The target is a YdhG-like domain-containing protein.

Target sequence: MDDIDIYIQQYDSHSQKKLYQLRAIIQELIPDGKEKLSWGVPTYYYKGFLVQFAMNKKHLGFYCSPSAIEHFKERLSDYSTNNKNTIRFALHQDLPIELIKEIIQFRIQENLNQ

Starting minibinder sequence: HYSEAVLRRLLSLVEQGLAEAREDGNKNQIKFFRELGSLARQYKATLAVIWRLQRKYKIPEEKVGALVDAVNDD

Predicted structure:
């Protein structure tokens, strides 16, 4: 059992389902990327820092870049953000899978163009 | 402002961040986590404080998201 499994398994079954769903999305998009527990949370690298996620009391936090938040601003209008690096997904709603994939793809392209 | 549960989560993140910063020899991150931990134990680690420390020690914005969320209001 790796550190990410240990992290995910500390939460209830409903939260685990969303966390594993998000992990699977990221792993599919960056099969050659690096996955580690950094500063206590699941962190992903591909040609540099890519994204992070963490479970909070009432939401799943998804952490990306200020440029990604700005680029997807209009499609993020229905989600809580800090307008800097954080998108918050409510636990009672389904994850917006296609939007999440697009954000990760955008981050991949940003890193490839550096 | 924040609960004991929030404090424990924040201190866990600080402990892990400090350990990683020390392994990396990253003096700015060491200072960041030491000051944040001290303020957190005093119940003073507000959102404004985290962003102030991020700027003070030049921490990448993308790396403080979980810390910011940890102090978010219930």

All structures and binding outcomes here are computational predictions, and none comes from experiment.

## Mutant 1: positions 13 and 20

The binder takes methionine in place of Leu13 and tryptophan in place of Glu20. The predicted verdict is a greatly impaired binder. In the parent sequence, Leu13 only grazes the target, while Glu20, on the same first helix, hydrogen-bonds to target Ser38 and the Trp39 backbone. The mutant cannot be placed reliably on the target, so contacts cannot explain the loss.

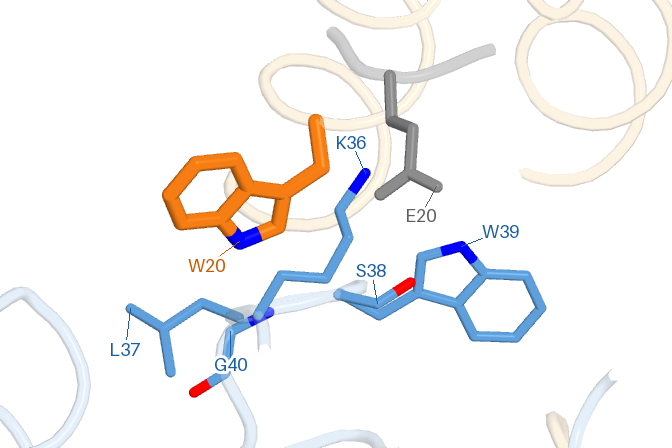
Tryptophan (orange) in place of binder Glu20 (gray), with target residues Lys36 to Gly40 in blue. Here and below, any dashes link polar atoms that lie close in one sampled model; the text counts only contacts that most of the models share.

## Mutant 2: position 63

With arginine in place of Lys63, predicted binding is far better. Both side chains reach from helix 4 to hydrogen-bond with target Ser38 and lie against Trp39 and Phe49. Arginine's flat guanidinium group may suit these aromatic neighbours, but the contacts show no clear cause: the bond to target Tyr45 disappears, as does binder Arg9's bond to target Asn56. This mutant becomes the parent sequence.

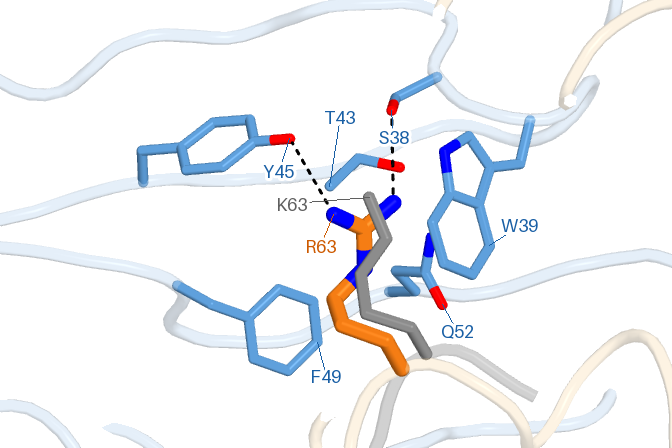
Arginine in place of Lys63, with target Ser38, Trp39, Tyr45 and Phe49.

## Mutant 3: positions 20 and 68

With arginine in place of Glu20 and isoleucine in place of Val68, the modelled complex is likely far looser. Glu20 forms a salt bridge with target Lys36 in the parent sequence. Arginine puts a positive charge beside that lysine and loses the hydrogen bonds, which plausibly accounts for the drop. Position 68 only brushes target Asn82 either way.

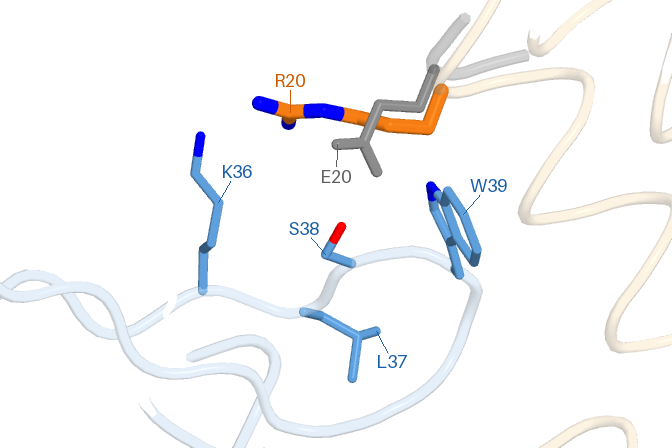
Arginine in place of Glu20, with target Lys36, Ser38 and Trp39.

## Mutant 4: positions 20 and 66

We can read tryptophan in place of both Glu20 and Ala66 as a large predicted loss for binding. Glu20's carboxylate is removed, and a bulky ring replaces the methyl group resting on target Val41 and Tyr63. Crowding is possible, but no dependable bound structure emerges to show it.

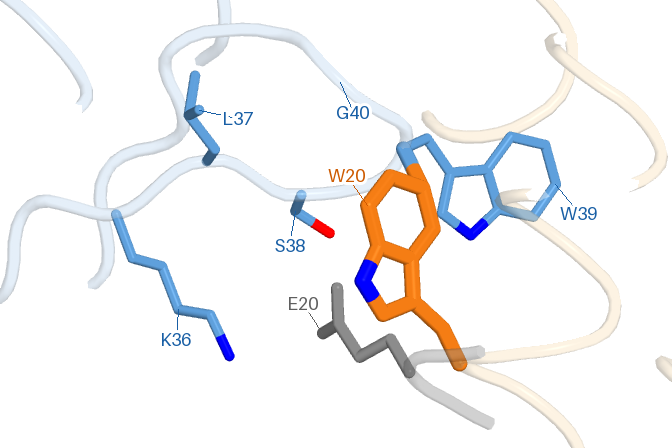
Tryptophan in place of Glu20, with target Lys36 to Gly40.

## Mutant 5: position 61

Tyrosine in place of Glu61 is predicted to strongly disfavor complex formation. On helix 4, Glu61 touches target Pro66 and bonds through its backbone to target Asn85. Tyrosine keeps the proline contact and reaches target Lys84, but the hydrogen bond goes, and binder Gln16, Glu20 and Asp69 lose some packing. The ring may disturb how the whole binder sits.

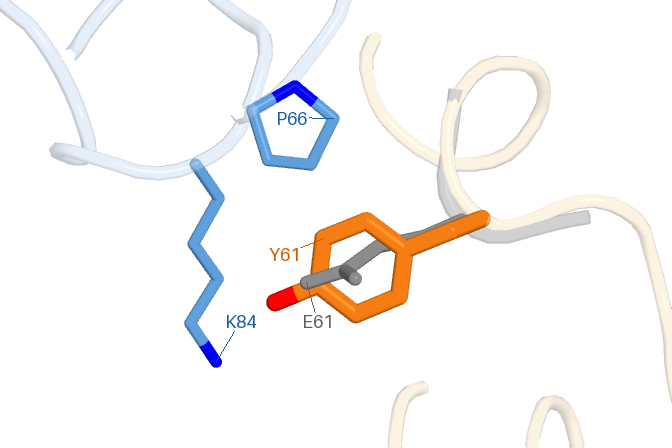
Tyrosine in place of Glu61, with target Pro66 and Lys84.

## Mutant 6: positions 13 and 20

The prediction places tyrosine in place of Leu13, with valine in place of Glu20, far below the parent sequence. Both new side chains meet target Trp39, and position 13 leaves target Gly40. Valine cannot make glutamate's salt bridge or hydrogen bonds, and nonpolar contact appears a poor substitute, although either mutation could contribute.

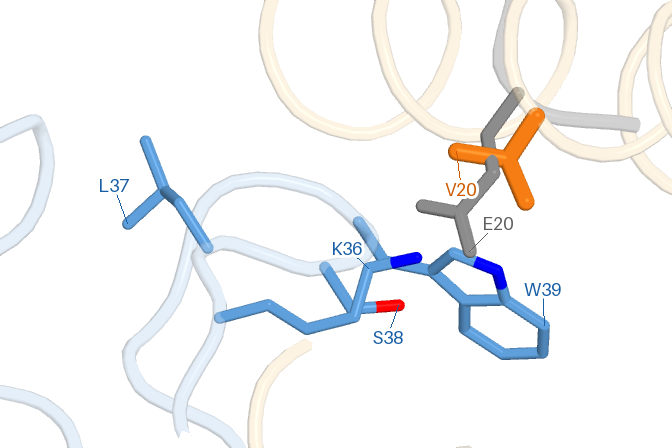
Valine in place of Glu20, with target Lys36, Ser38 and Trp39.

## Mutant 7: positions 20 and 63

This mutant has glutamine in place of Glu20 and isoleucine in place of Arg63. The computed verdict is a much poorer binder. Glutamine keeps the bond to the target's Trp39 backbone but lacks the charge to pair with Lys36. Neither position now bonds to target Ser38, and isoleucine misses target Phe49. New contacts from binder Glu62, Asp69 and Asp73 apparently do not compensate.

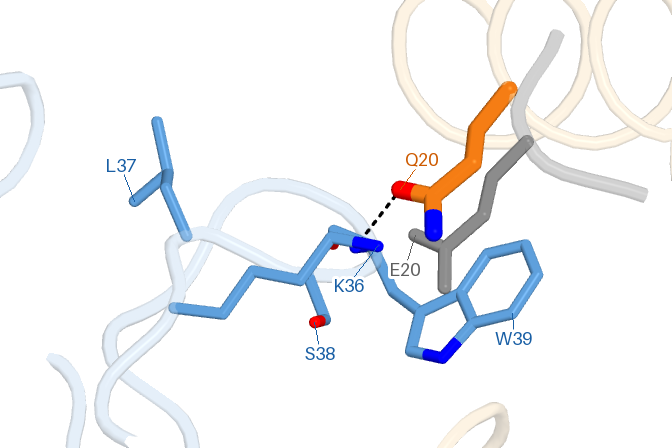
Glutamine in place of Glu20, with target Lys36, Ser38 and Trp39.

## Mutant 8: position 72

With glutamate in place of Asn72, predicted binding is about the same. A glancing contact with target Arg88 becomes a salt bridge, and binder Asp73 gains a hydrogen bond to target His59, while binder Asp69 loses packing against target Asn56. The new pairing may only repay the cost of shedding water. The mutation is not kept.

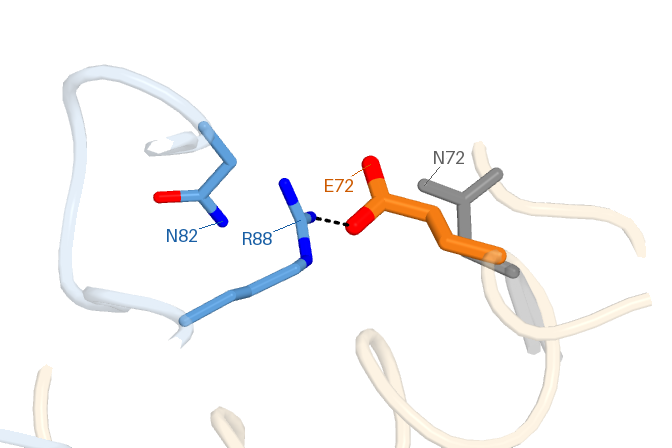
Glutamate in place of Asn72, with target Asn82 and Arg88.

## Mutant 9: positions 16 and 23

With alanine in place of Gln16 and arginine in place of Glu23, the modelled complex is likely tighter. Gln16 lies against target Gly40, whereas alanine meets target Trp39. A small, helix-favoring residue may fit well beside that ring. Position 23 has no lasting target contact before or after, but its contribution cannot be separated. Both mutations enter the parent sequence.

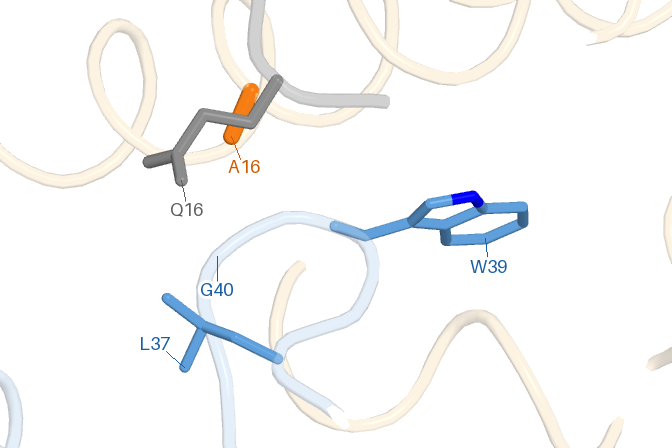
Alanine in place of Gln16, with target Leu37, Trp39 and Gly40.

## Mutant 10: positions 46 and 66

We can count serine in place of Thr46, with histidine in place of Ala66, as a predicted gain for binding. Histidine retains alanine's contacts with target Val41 and Tyr63, and reaches target Trp39, bonding to its backbone. That is a plausible source of the gain, since loop position 46 stays off the interface, though neither mutation is tested alone. Both are carried forward.

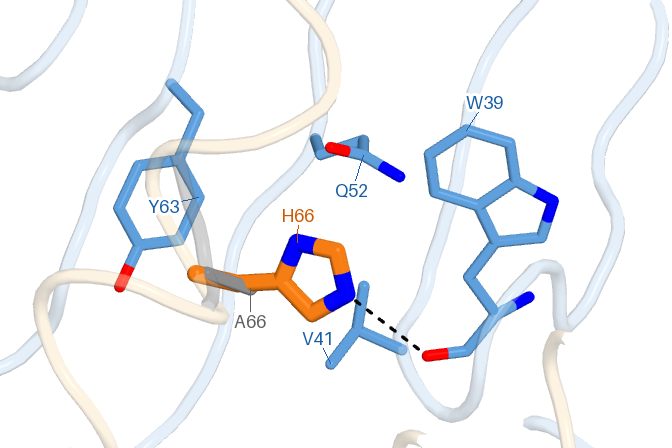
Histidine in place of Ala66, with target Trp39, Val41, Gln52 and Tyr63.

## Mutant 11: positions 20 and 74

Valine in place of Glu20, with histidine in place of Asp74, is expected to strongly disfavor complex formation. Valine again touches target Trp39 without any of glutamate's polar bonds. The binder's terminal residue merely trades a faint contact with target Lys57 for one with Lys58, so position 20 is the likelier cause.

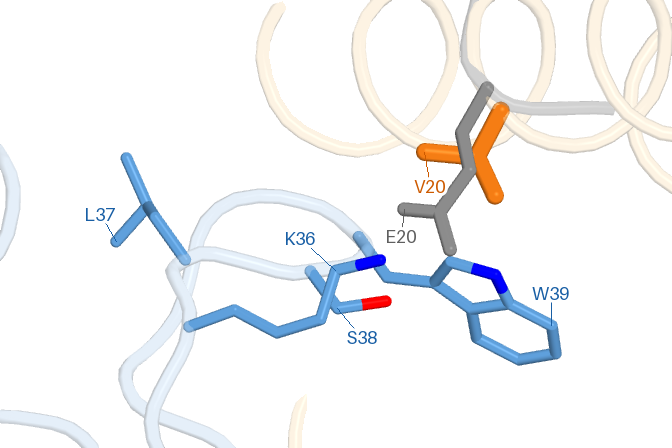
Valine in place of Glu20, with target Lys36 to Trp39.

## Mutant 12: positions 20 and 61

Methionine in place of Glu20, with asparagine in place of Glu61, is computed to rank far below the parent sequence. The glutamates hold separate target patches, one around Ser38 and the other at Pro66 and Asn85. Neither replacement stays in contact with the target, suggesting that two anchors are released together.

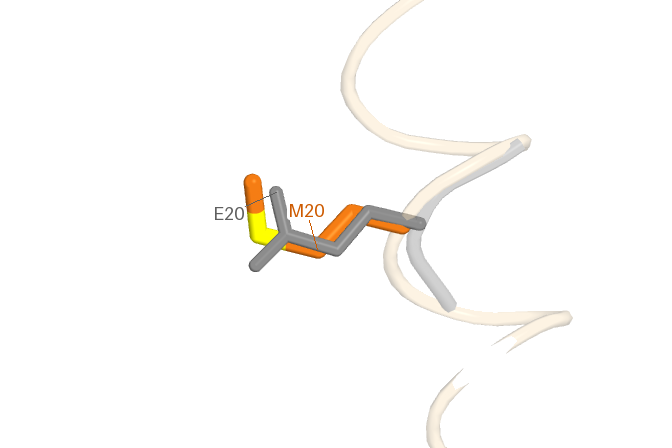
Methionine in place of Glu20, with the parent binder overlaid on the new pose and no target residue near enough to draw.

## Mutant 13: positions 13 and 63

Here we have isoleucine in place of Leu13 and threonine in place of Arg63. The predicted verdict is a severely impaired binder. Arginine spans target Ser38, Trp39, Phe49 and Gln52, while threonine, presumably too short, keeps only Phe49. Isoleucine leaves target Gly40, and binder Glu20 and Gln29 lose their packing against target Trp39.

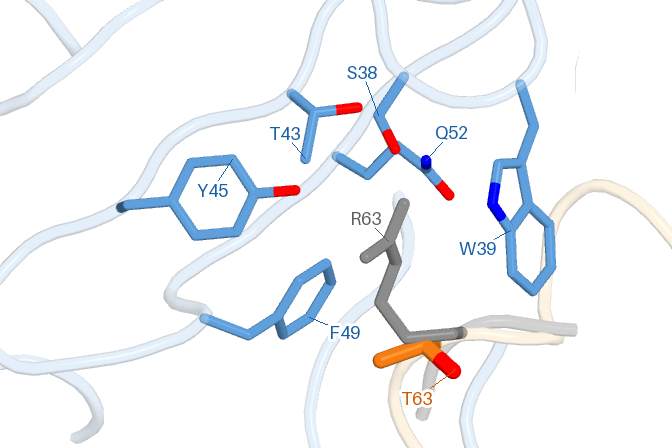
Threonine in place of Arg63, with target Ser38, Trp39, Phe49 and Gln52.

## Mutant 14: positions 20 and 65

With phenylalanine in place of Glu20 and asparagine in place of Gly65, predicted binding is far worse. Phenylalanine rests on target Trp39 and Gly40 without glutamate's polar bonds. Where glycine hardly met the target, asparagine bonds to its Gln52 and Asn85. The binder also shifts, losing contacts from Arg9, Leu13 and Ala16, so the new bonds may come at the expense of overall fit.

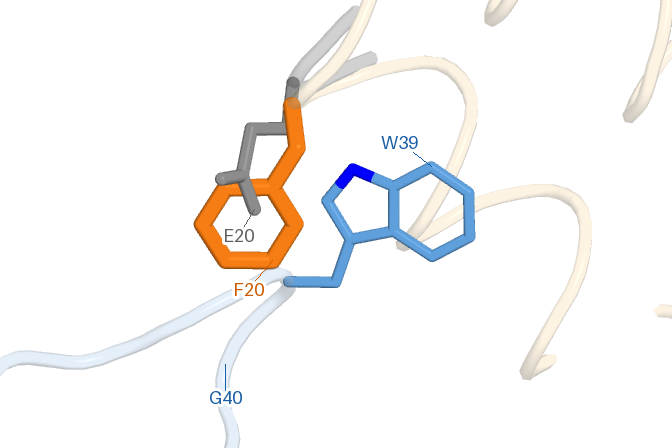
Phenylalanine in place of Glu20, with target Trp39 and Gly40 and the parent binder overlaid on the new pose.

## Mutant 15: positions 63 and 74

The complex bearing glutamine in place of Arg63 and valine in place of Asp74 is predicted to be far looser. Glutamine preserves contact with target Trp39 and Phe49, but gives up the positive charge and the bond to target Ser38. Position 74 remains marginal. This suggests that position 63 needs more than contact with the rings.

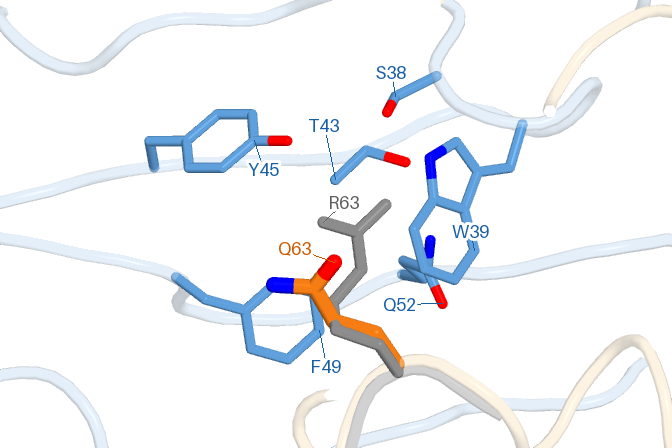
Glutamine in place of Arg63, with target Ser38, Trp39 and Phe49.

## Mutant 16: position 9

We can take methionine in place of Arg9 as a predicted loss for binding. In the current parent sequence, this helix 1 arginine hydrogen-bonds to target Asn56 and the Met55 backbone. Methionine is also long and flexible, but its side chain has no hydrogen-bond donor, which may be why it finds no steady contact.

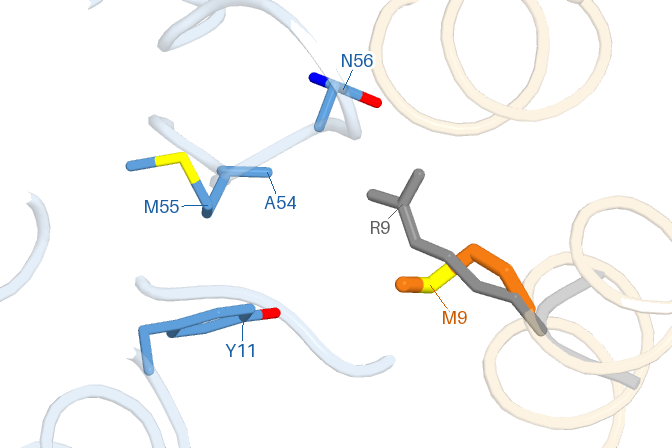
Methionine in place of Arg9, with target Ala54, Met55 and Asn56.

## Mutant 17: position 20

Tyrosine in place of Glu20 is predicted to greatly disfavor complex formation. The ring still lies against target Ser38 and Trp39, but the hydrogen bonds to them and the salt bridge to target Lys36 vanish. As a single mutation, this is the clearest sign that glutamate's polar bonds matter here.

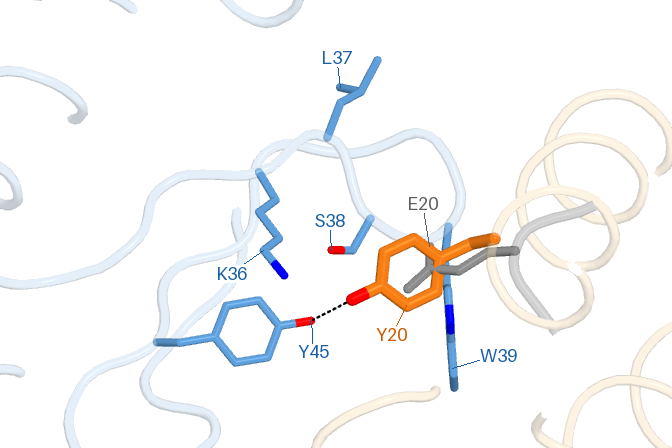
Tyrosine in place of Glu20, with target Lys36, Ser38, Trp39 and Tyr45.

## Mutant 18: positions 9 and 65

Leucine in place of Arg9, with tryptophan in place of Gly65, is computed to be roughly level with the parent sequence. Leucine touches target Asn56 but loses arginine's hydrogen bonds. Tryptophan spreads over target Phe49, Tyr63 to Pro66, and Asn85, while binder Trp51 and Glu61 lose packing. Gains and losses may cancel. Neither mutation is kept.

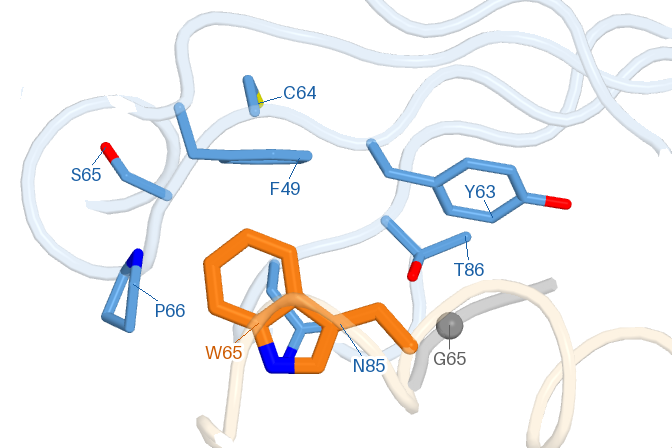
Tryptophan in place of Gly65, with target Phe49, Tyr63, Pro66 and Asn85.

## Mutant 19: positions 66 and 67

The binder takes phenylalanine in place of His66 and histidine in place of Leu67. The predicted verdict is a far weaker binder. Phenylalanine keeps the packing against target Trp39, Val41 and Tyr63 but cannot bond to the Trp39 backbone. His67 newly touches that tryptophan, and binder Asp69 loses its bond to target Asn56. The lost hydrogen bonds offer an explanation, though either mutation may be responsible.

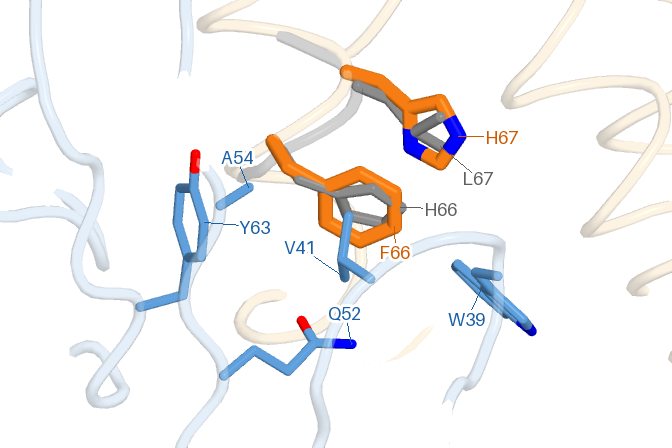
Phenylalanine in place of His66 and histidine in place of Leu67, with target Trp39, Val41 and Tyr63.

## What the target wants from a binder

The best design is mutant 10, predicted to bind far better than the start. It carries Ala16, Arg23, Ser46, Arg63 and His66.

Final sequence: HYSEAVLRRLLSLVEAGLAEARRDGNKNQIKFFRELGSLARQYKASLAVIWRLQRKYKIPEERVGHLVDAVNDD

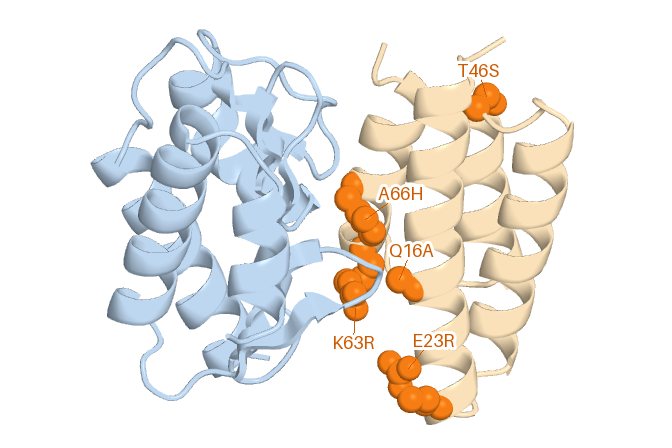
The final complex, with the target pale blue, the binder pale orange and side chains that differ from the start as orange spheres.

The predictions favor a binder that surrounds target Trp39 and hydrogen-bonds to the polar groups beside it. Binder Ala16, Gln29, Phe33 and Ile59 supply packing. Position 20 favors glutamate, which engages target Lys36, Ser38 and the Trp39 backbone. Position 63 favors arginine, which combines reach, charge and a flat hydrogen-bonding end. On the evidence of paired mutations, position 66 suits a polar ring such as histidine, and position 16 a small side chain.

Farther out, the predictions favor binder Arg9 as a donor to target Met55 and Asn56, and binder Glu61 beside target Pro66 and Asn85. Binder Asp69, never varied here, bonds to target Asn56, His59, Tyr63 and Arg88.

They argue against neutral or positive residues at binder position 20, shorter side chains at 63, tyrosine at 61 and methionine at 9. Added contact alone seldom improves predicted binding when an established hydrogen bond or salt bridge is given up for it.